# Mutating a minibinder against a UspA domain-containing protein

The starting design is a 68-residue minibinder that lays its first strand alongside a strand of its target, a UspA domain-containing protein from Actinomycetes, and rests its first helix against a target helix. All structures and binding outcomes here are computed predictions, not measurements.

Target sequence: MFTRILVAVDASSRAGRILTEVEDLARATGAAVHVLHAGESEIIYDQMVELEDGATAAATVDQAVARLRAAGLTADGEVVEVLHENVPYAVLERARALRADLVVLGPRHHGRIGALLGGSVTHEVSLHAPVSLLLVV

Starting binder: SPRINILIIEGGYLSAKAIDKIFEKMEEVSAKGKKVVDATIDDDGELDFEVEDAEEDEKYNILTVKVQ

Binder N5, L7 and I9 form backbone hydrogen bonds along target L133, L135 and V137, while binder I4, I6, L7, I8 and I9 pack against that strand. In the following loop, G12 and Y13 meet target R17 and E21. On the binder helix, A16 and I19 cover target L25, and F23 sits among target F2, L102 and S132. Each round mutates the incumbent, the best design so far.

## Round 1: I41Y/E55D

Neither I41, in binder strand 2, nor the loop residue E55 keeps steady contact with the target. With I41Y/E55D built in, the target is predicted to find the binder a looser partner. The variant has no reliable placement, and the contacts do not explain the loss.

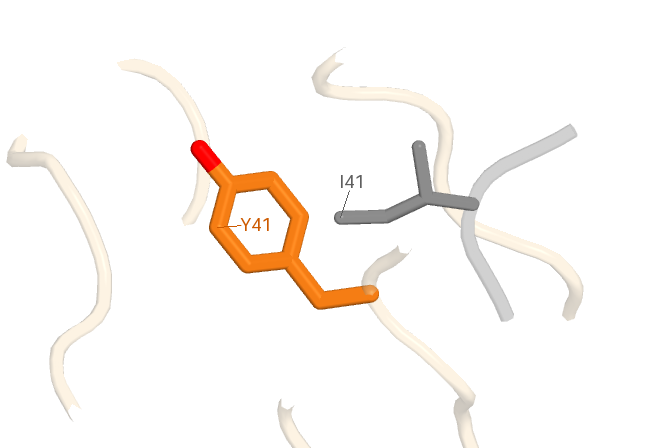
I41Y overlaid on the incumbent's pose, old side chain gray and new orange, with no target residue (blue in other close-ups) near enough to draw. Dashes in these pictures mark polar contacts in a single prediction; the text counts only contacts that most of the models share.

## Round 2: I8V/A16I/D20M

Binder I8 rests on target L135, A16 lies against target D24 and L25, and D20 grazes target M1 and F2. The sequence containing I8V/A16I/D20M is predicted to bind more loosely. Its position is uncertain. Isoleucine may crowd the space that alanine fills, though the mutations cannot be judged separately.

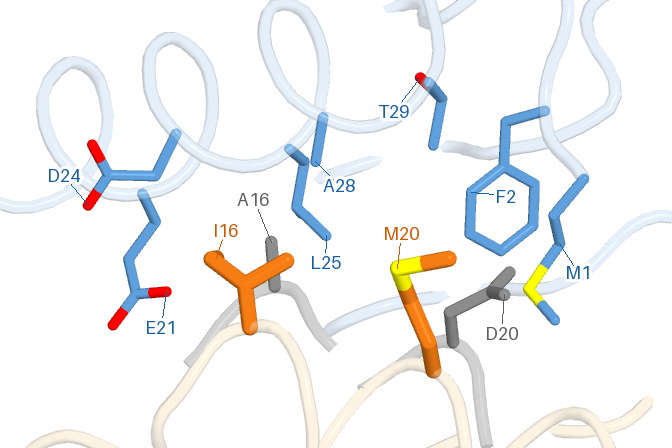
A16I and D20M near target M1, F2, D24 and L25.

## Round 3: I9T/L14R

Binder I9 pairs with the target strand and presses on its L134, while L14 skims target E21. Relative to the incumbent, I9T/L14R makes the modelled interaction weaker. No dependable complex emerges. Threonine could keep the backbone bonds, but would offer target L134 less hydrophobic surface.

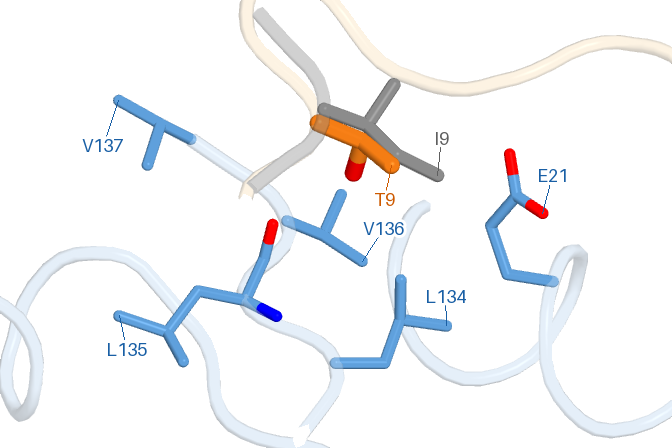
I9T overlaid on the incumbent's pose, beside target L134, L135 and V137.

## Round 4: N5Y/S15P

Binder N5 bonds backbone to backbone with target L133, and S15, just before the binder helix, has no lasting contact. Judged against the incumbent, the N5Y/S15P variant's predicted hold is looser. Without a trustworthy pose, tyrosine's bulk and proline's constraint on the loop both remain possible causes.

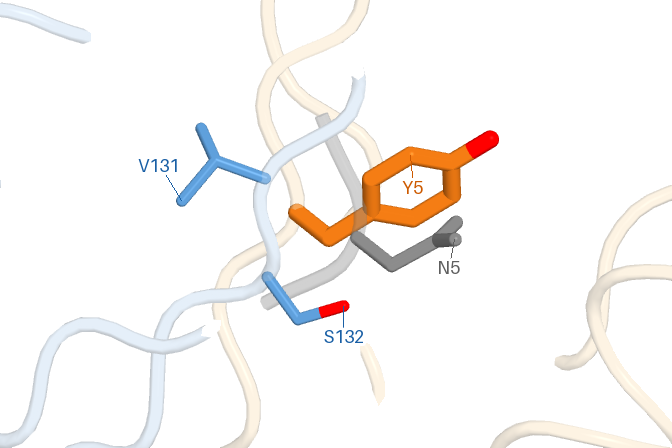
N5Y overlaid on the incumbent's pose, near target V131 and S132.

## Round 5: N5M/E10L/F23N

Binder N5 pairs with target L133, E10 brushes target V137, and F23 nestles among target F2, L102 and S132. Given N5M/E10L/F23N, the binder is expected to be a looser partner. Its contacts are unresolved, but putting a small polar amide where an aromatic ring meets a largely hydrophobic patch is plausibly costly.

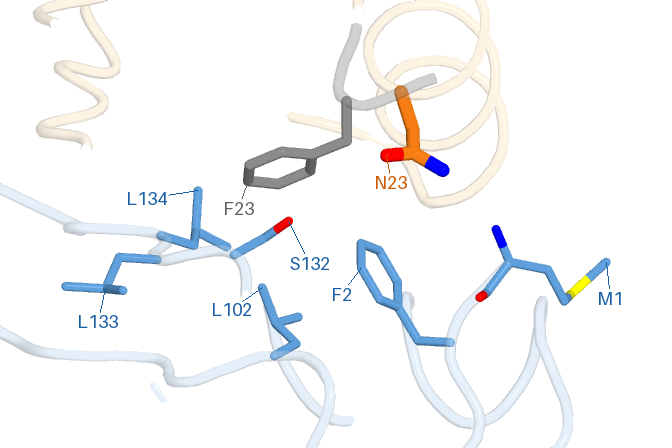
F23N overlaid on the incumbent's pose, among target F2, L102 and S132.

## Round 6: I4P/Y13K/Y60N

Binder I4, Y13 and Y60 lean on target L133, E21 and L117, respectively. The sequence containing I4P/Y13K/Y60N binds with about the same predicted tightness, and the incumbent stays.

K13 lies against target T20 and E21 and forms a salt bridge with target D24. P4 and N60 only graze target V131 and T122, respectively. The new charge pair may offset the lost packing.

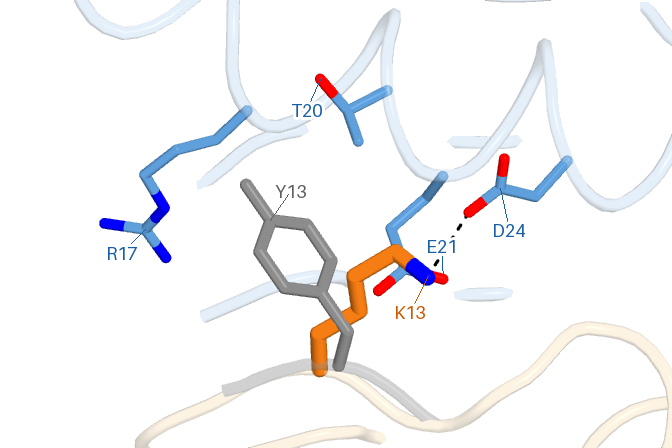
Y13K with target R17, T20, E21 and D24.

## Round 7: N5M/G12Q/I19R

Binder N5 pairs with target L133, the G12 backbone bonds to target R17, and I19 covers target L25. N5M/G12Q/I19R makes the predicted interaction weaker than the incumbent's. No clear pose results. Arginine may bring charge into a hydrophobic contact, and glutamine may resist a turn that glycine allows.

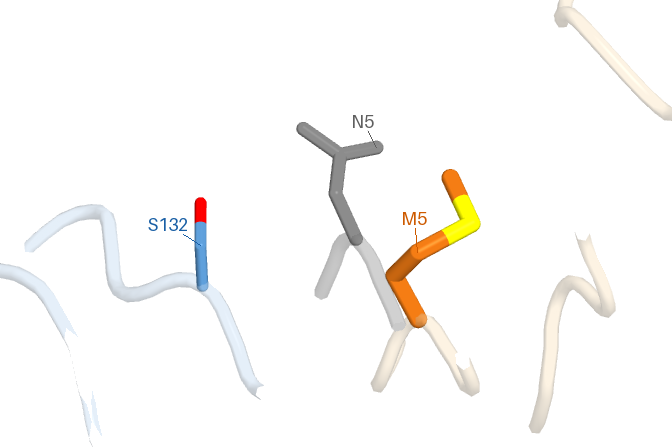
N5M overlaid on the incumbent's pose, beside target S132.

## Round 8: N5W/I6S

Binder N5 hydrogen-bonds to the backbone of target L133, and I6 spans target L117 and L133. The N5W/I6S variant's computed hold is looser than the incumbent's. It cannot be placed with confidence. Serine is probably too small and polar to span those leucines, though tryptophan may contribute to the loss.

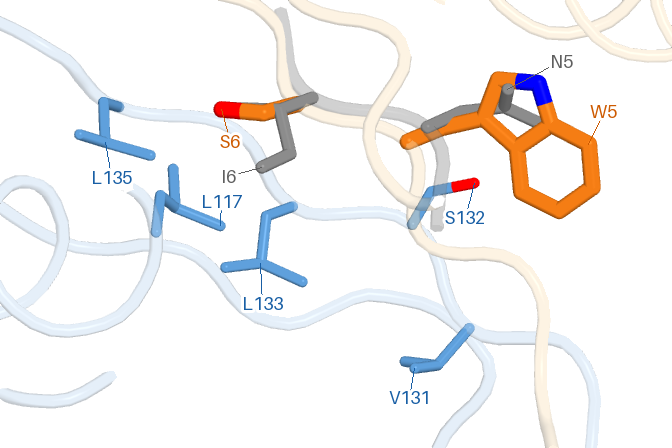
N5W/I6S overlaid on the incumbent's pose, with target L117, S132 and L133.

## Round 9: I4F/N5V

Both binder residues meet target L133, I4 by packing and N5 through its backbone. If I4F/N5V is introduced, the target is expected to find a looser partner. The binding geometry is unsettled. A rigid ring may fit poorly at position 4, but its effect is not separated from valine's.

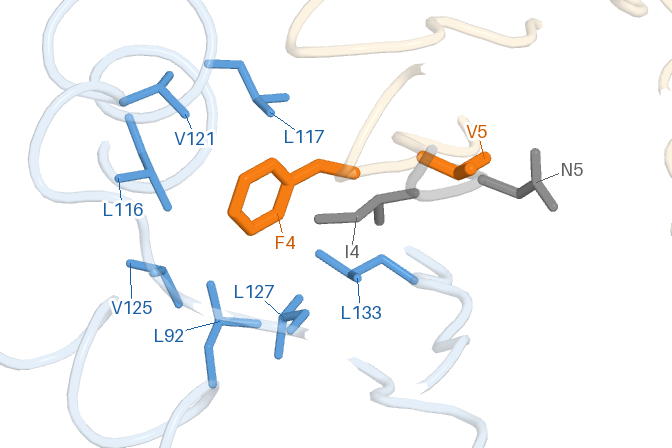
I4F/N5V overlaid on the incumbent's pose, near target L92, L117, L127 and L133.

## Round 10: I9L/Y13P

Binder I9 contacts target L134 within the strand pairing, and Y13 rests on target E21. The I9L/Y13P sequence is computed to bind more loosely. No convincing pose is found. Leucine favors strands less than isoleucine does and proline may bend the loop, so either could disturb this corner.

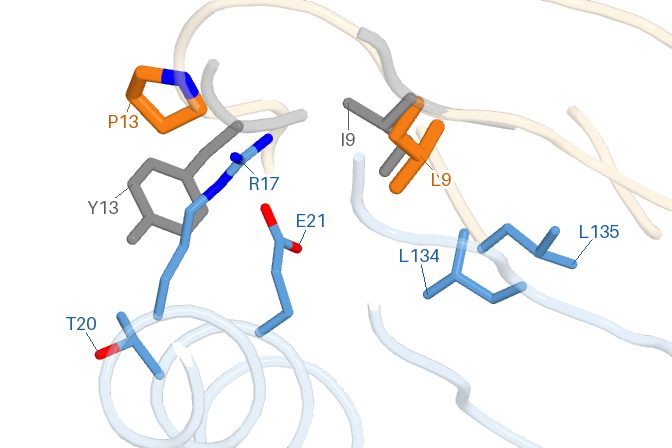
I9L/Y13P overlaid on the incumbent's pose, with target R17, E21 and L134.

## Round 11: L7S/I62V

Binder L7 pairs with target L133 and L135 and packs against L134 between them. Binder I62 just reaches target L117. Relative to the incumbent, L7S/I62V weakens the predicted interaction. The new contacts cannot be read reliably, but losing a hydrophobic side chain in the middle of the paired strand is a likely cause.

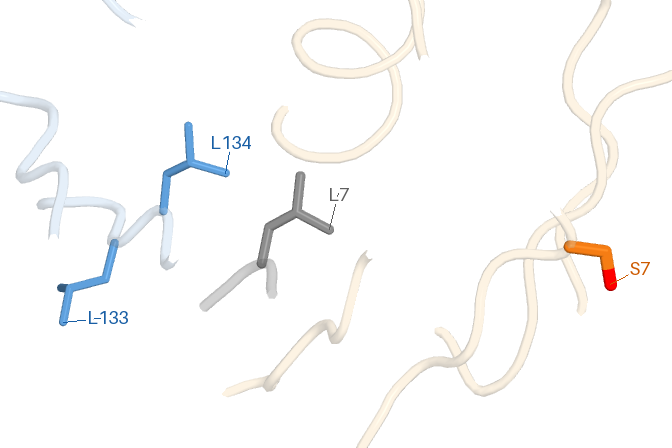
L7S overlaid on the incumbent's pose, beside target L133 and L134.

## Round 12: I8S/G12E/Y13K

Binder I8 sits on target L135, G12 bonds to target R17, and Y13 contacts target E21. The I8S/G12E/Y13K variant's predicted hold is neither appreciably firmer nor looser, so the starting design remains the incumbent.

The binder sits differently, however. S8 hydrogen-bonds to target S132, E12 brushes target S126 and L127, and K13 forms a salt bridge with target E124. The tie therefore says little about these mutations in the original arrangement.

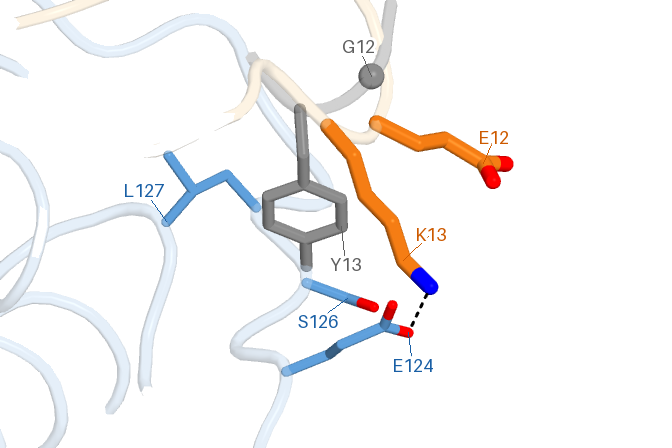
Y13K and G12E near target E124, S126 and L127, with the incumbent overlaid on the variant's pose.

## Round 13: G11N/Y13R/D20L

Binder G11 skims target R17 and V137, Y13 rests on target E21, and D20 hardly reaches target M1 and F2. With G11N/Y13R/D20L engineered in, the target is predicted to find a far tighter partner. This variant becomes the incumbent.

R13 forms salt bridges with target E21 and D24, and L20 packs among target M1, F2, L25 and T29, while N11 only brushes target V137. Binder I19 now reaches target L134, and binder F23 and E24 reach target M1. Matching an acidic patch with a positive charge and a hydrophobic patch with leucine probably both help, though no mutation is isolated.

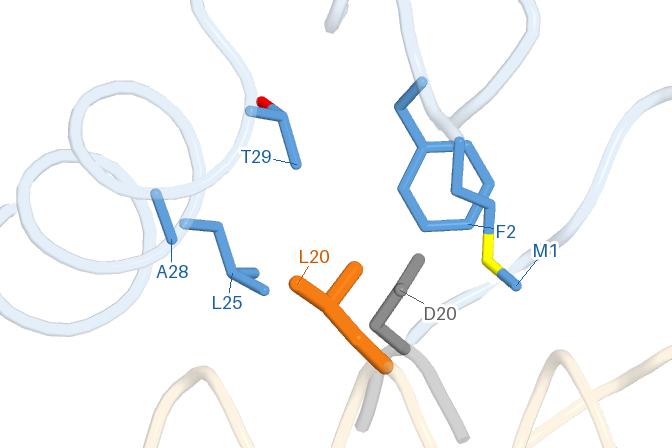
D20L with target M1, F2, L25, A28 and T29.

## Round 14: L20K/F23M/E24W

All three binder helix residues touch target M1. L20 also meets target F2, L25 and T29, and F23 meets target F2, L102, S132 and L134. The sequence containing L20K/F23M/E24W is predicted to bind far more loosely. It has no well-defined pose, perhaps because adding a charge and removing the ring at position 23 break up the hydrophobic cluster.

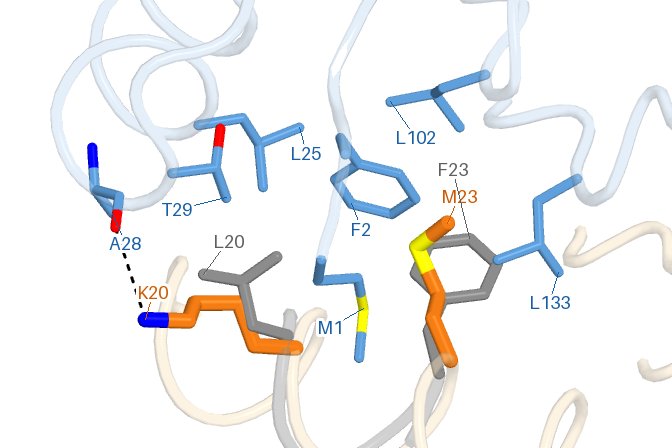
F23M and L20K near target M1, F2, L25 and L102.

## Round 15: E10W/N11Y/A16V

Binder E10 and N11 lightly touch target V137, and A16 faces target D24 and L25. Relative to the incumbent, E10W/N11Y/A16V makes the modelled interaction far weaker.

W10 packs against target H110 and V137, Y11 and V16 keep their predecessors' partners, and binder F23 loses target M1. These contacts hardly explain so large a drop. Valine may push the helices apart, which would also fit the loss with A16I in round 2.

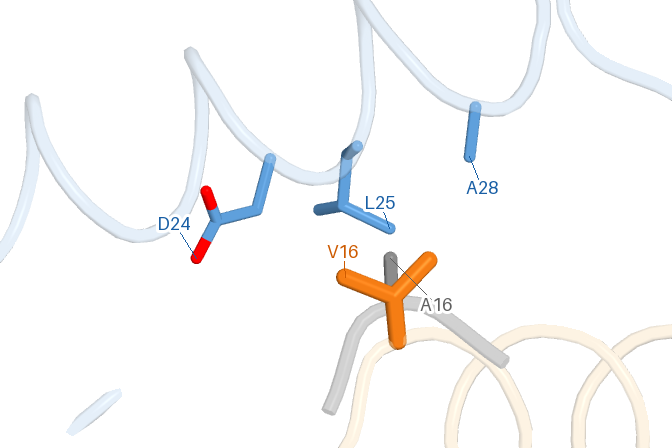
A16V beside target D24, L25 and A28.

## Round 16: I4M/A18Y

In the incumbent, I4 only grazes target V131 and L133, and the helix residue A18 has no stable target contact. Judged against that design, the I4M/A18Y variant's predicted hold is firmer, and both mutations are carried forward.

M4 settles onto target V131 and L133, perhaps because it is longer and more flexible. Y18 makes no steady contact, though an indirect effect is possible. The backbones of binder N11 and A16 also gain hydrogen bonds to target V137 and D24, respectively.

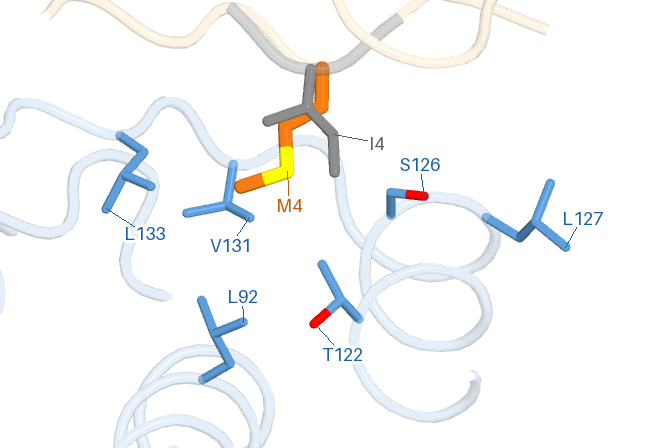
I4M with target L92, L127, V131 and L133.

## Round 17: K59P/Y60N

Binder K59 has no regular target partner. Y60 lies against target L117 and T122 and hydrogen-bonds to that leucine's backbone. If K59P/Y60N is added, the target is expected to find an essentially unchanged partner, so the incumbent stays.

N60 keeps the backbone bond and adds a hydrogen bond to target T122, while P59 skims target L117. Binder P2 gains a backbone bond to target S126, and M4 reaches target T122. These gains may compensate for the missing ring.

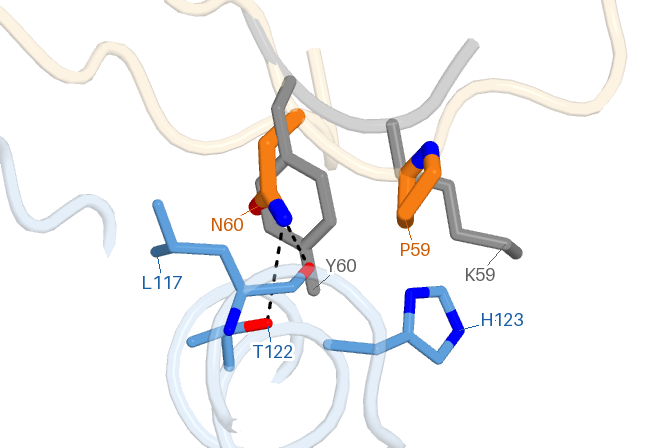
K59P/Y60N near target L117, T122 and H123.

## Round 18: N5I/F23N

Binder N5 pairs with target L133, and F23 sits among target M1, F2, L102 and S132. The N5I/F23N sequence is computed to bind far more loosely.

I5 preserves the backbone pairing. N23 touches target F2 and hydrogen-bonds to target S132 but gives up target M1 and L102, and binder E24 also loses target M1. This points to position 23, where a hydrogen bond seems a poor substitute for aromatic packing, although N5I may share the cost.

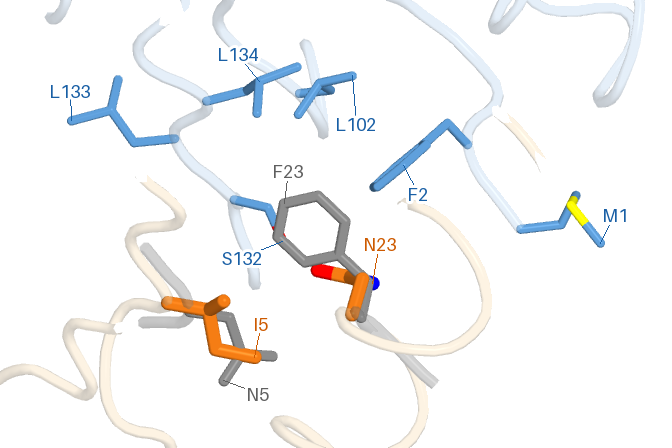
N5I/F23N with target M1, F2, L102, S132 and L133.

## Round 19: R13E/F23L/Y60I

Binder R13 forms salt bridges with target E21 and D24, F23 contacts target M1, F2, L102 and S132, and Y60 meets target L117 and T122. Relative to the incumbent, R13E/F23L/Y60I makes the predicted interaction far weaker.

E13 pairs with target R17 instead, L23 keeps only target F2 and L102, and I60 keeps only packing against target L117. The backbone bonds from binder N11 and A16 disappear. Repulsion from the acidic patch and thinner packing may both contribute.

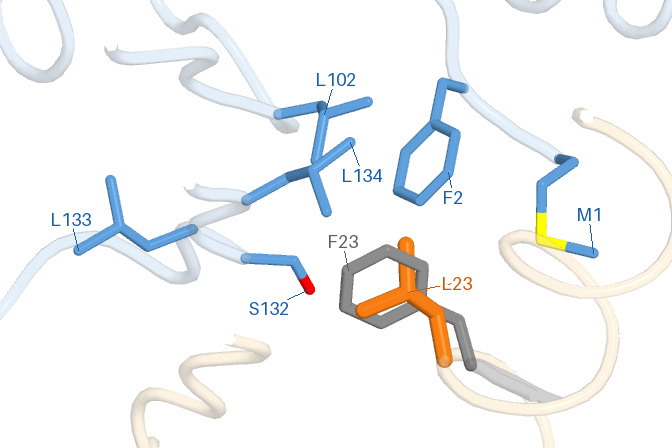
F23L among target M1, F2, L102 and S132.

## I4M/G11N/Y13R/A18Y/D20L together

The best design overall carries the mutations of rounds 13 and 16 and is predicted to bind far more tightly than the start, with a confidently modelled interface.

Final binder: SPRMNILIIENGRLSAKYILKIFEKMEEVSAKGKKVVDATIDDDGELDFEVEDAEEDEKYNILTVKVQ

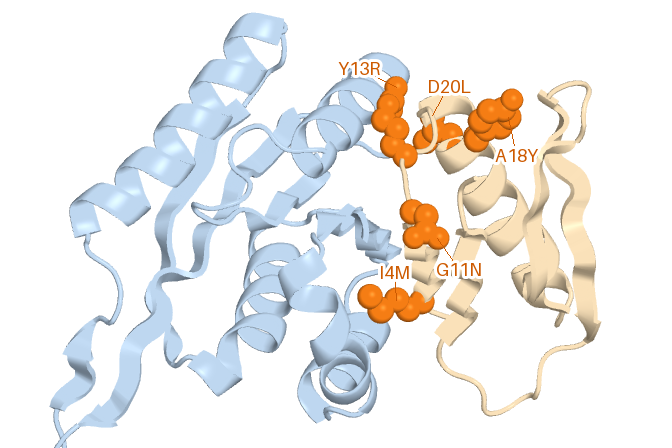
The final complex, target pale blue and binder pale orange, with side chains that differ from the start as orange spheres.

## What this target wants from a binder

The predictions favor a binder strand that pairs with target L133 through V137 using the backbones of positions 5, 7, 9 and 11. Positions 6 through 9 supply aliphatic packing, and a flexible methionine at 4 reaches target V131 and L133.

Along the binder's loop and helix, they favor arginine at 13 facing target E21 and D24, small alanine at 16, and isoleucine at 19 against target L25. Leucine at 20 and phenylalanine at 23 cover the hydrophobic patch around target M1 and F2. Binder position 60 appears more tolerant, accepting tyrosine or asparagine.

The predictions disfavor polar replacements at binder positions 6, 7, 9 and 23, aliphatic substitutes for the ring at 23, extra bulk at 16, an acid at 13, and charge at 19 or 20. Every variant replacing binder N5 also fares worse, for reasons the contacts leave unclear. Because all mutations come in combinations, these preferences for single positions remain inferences.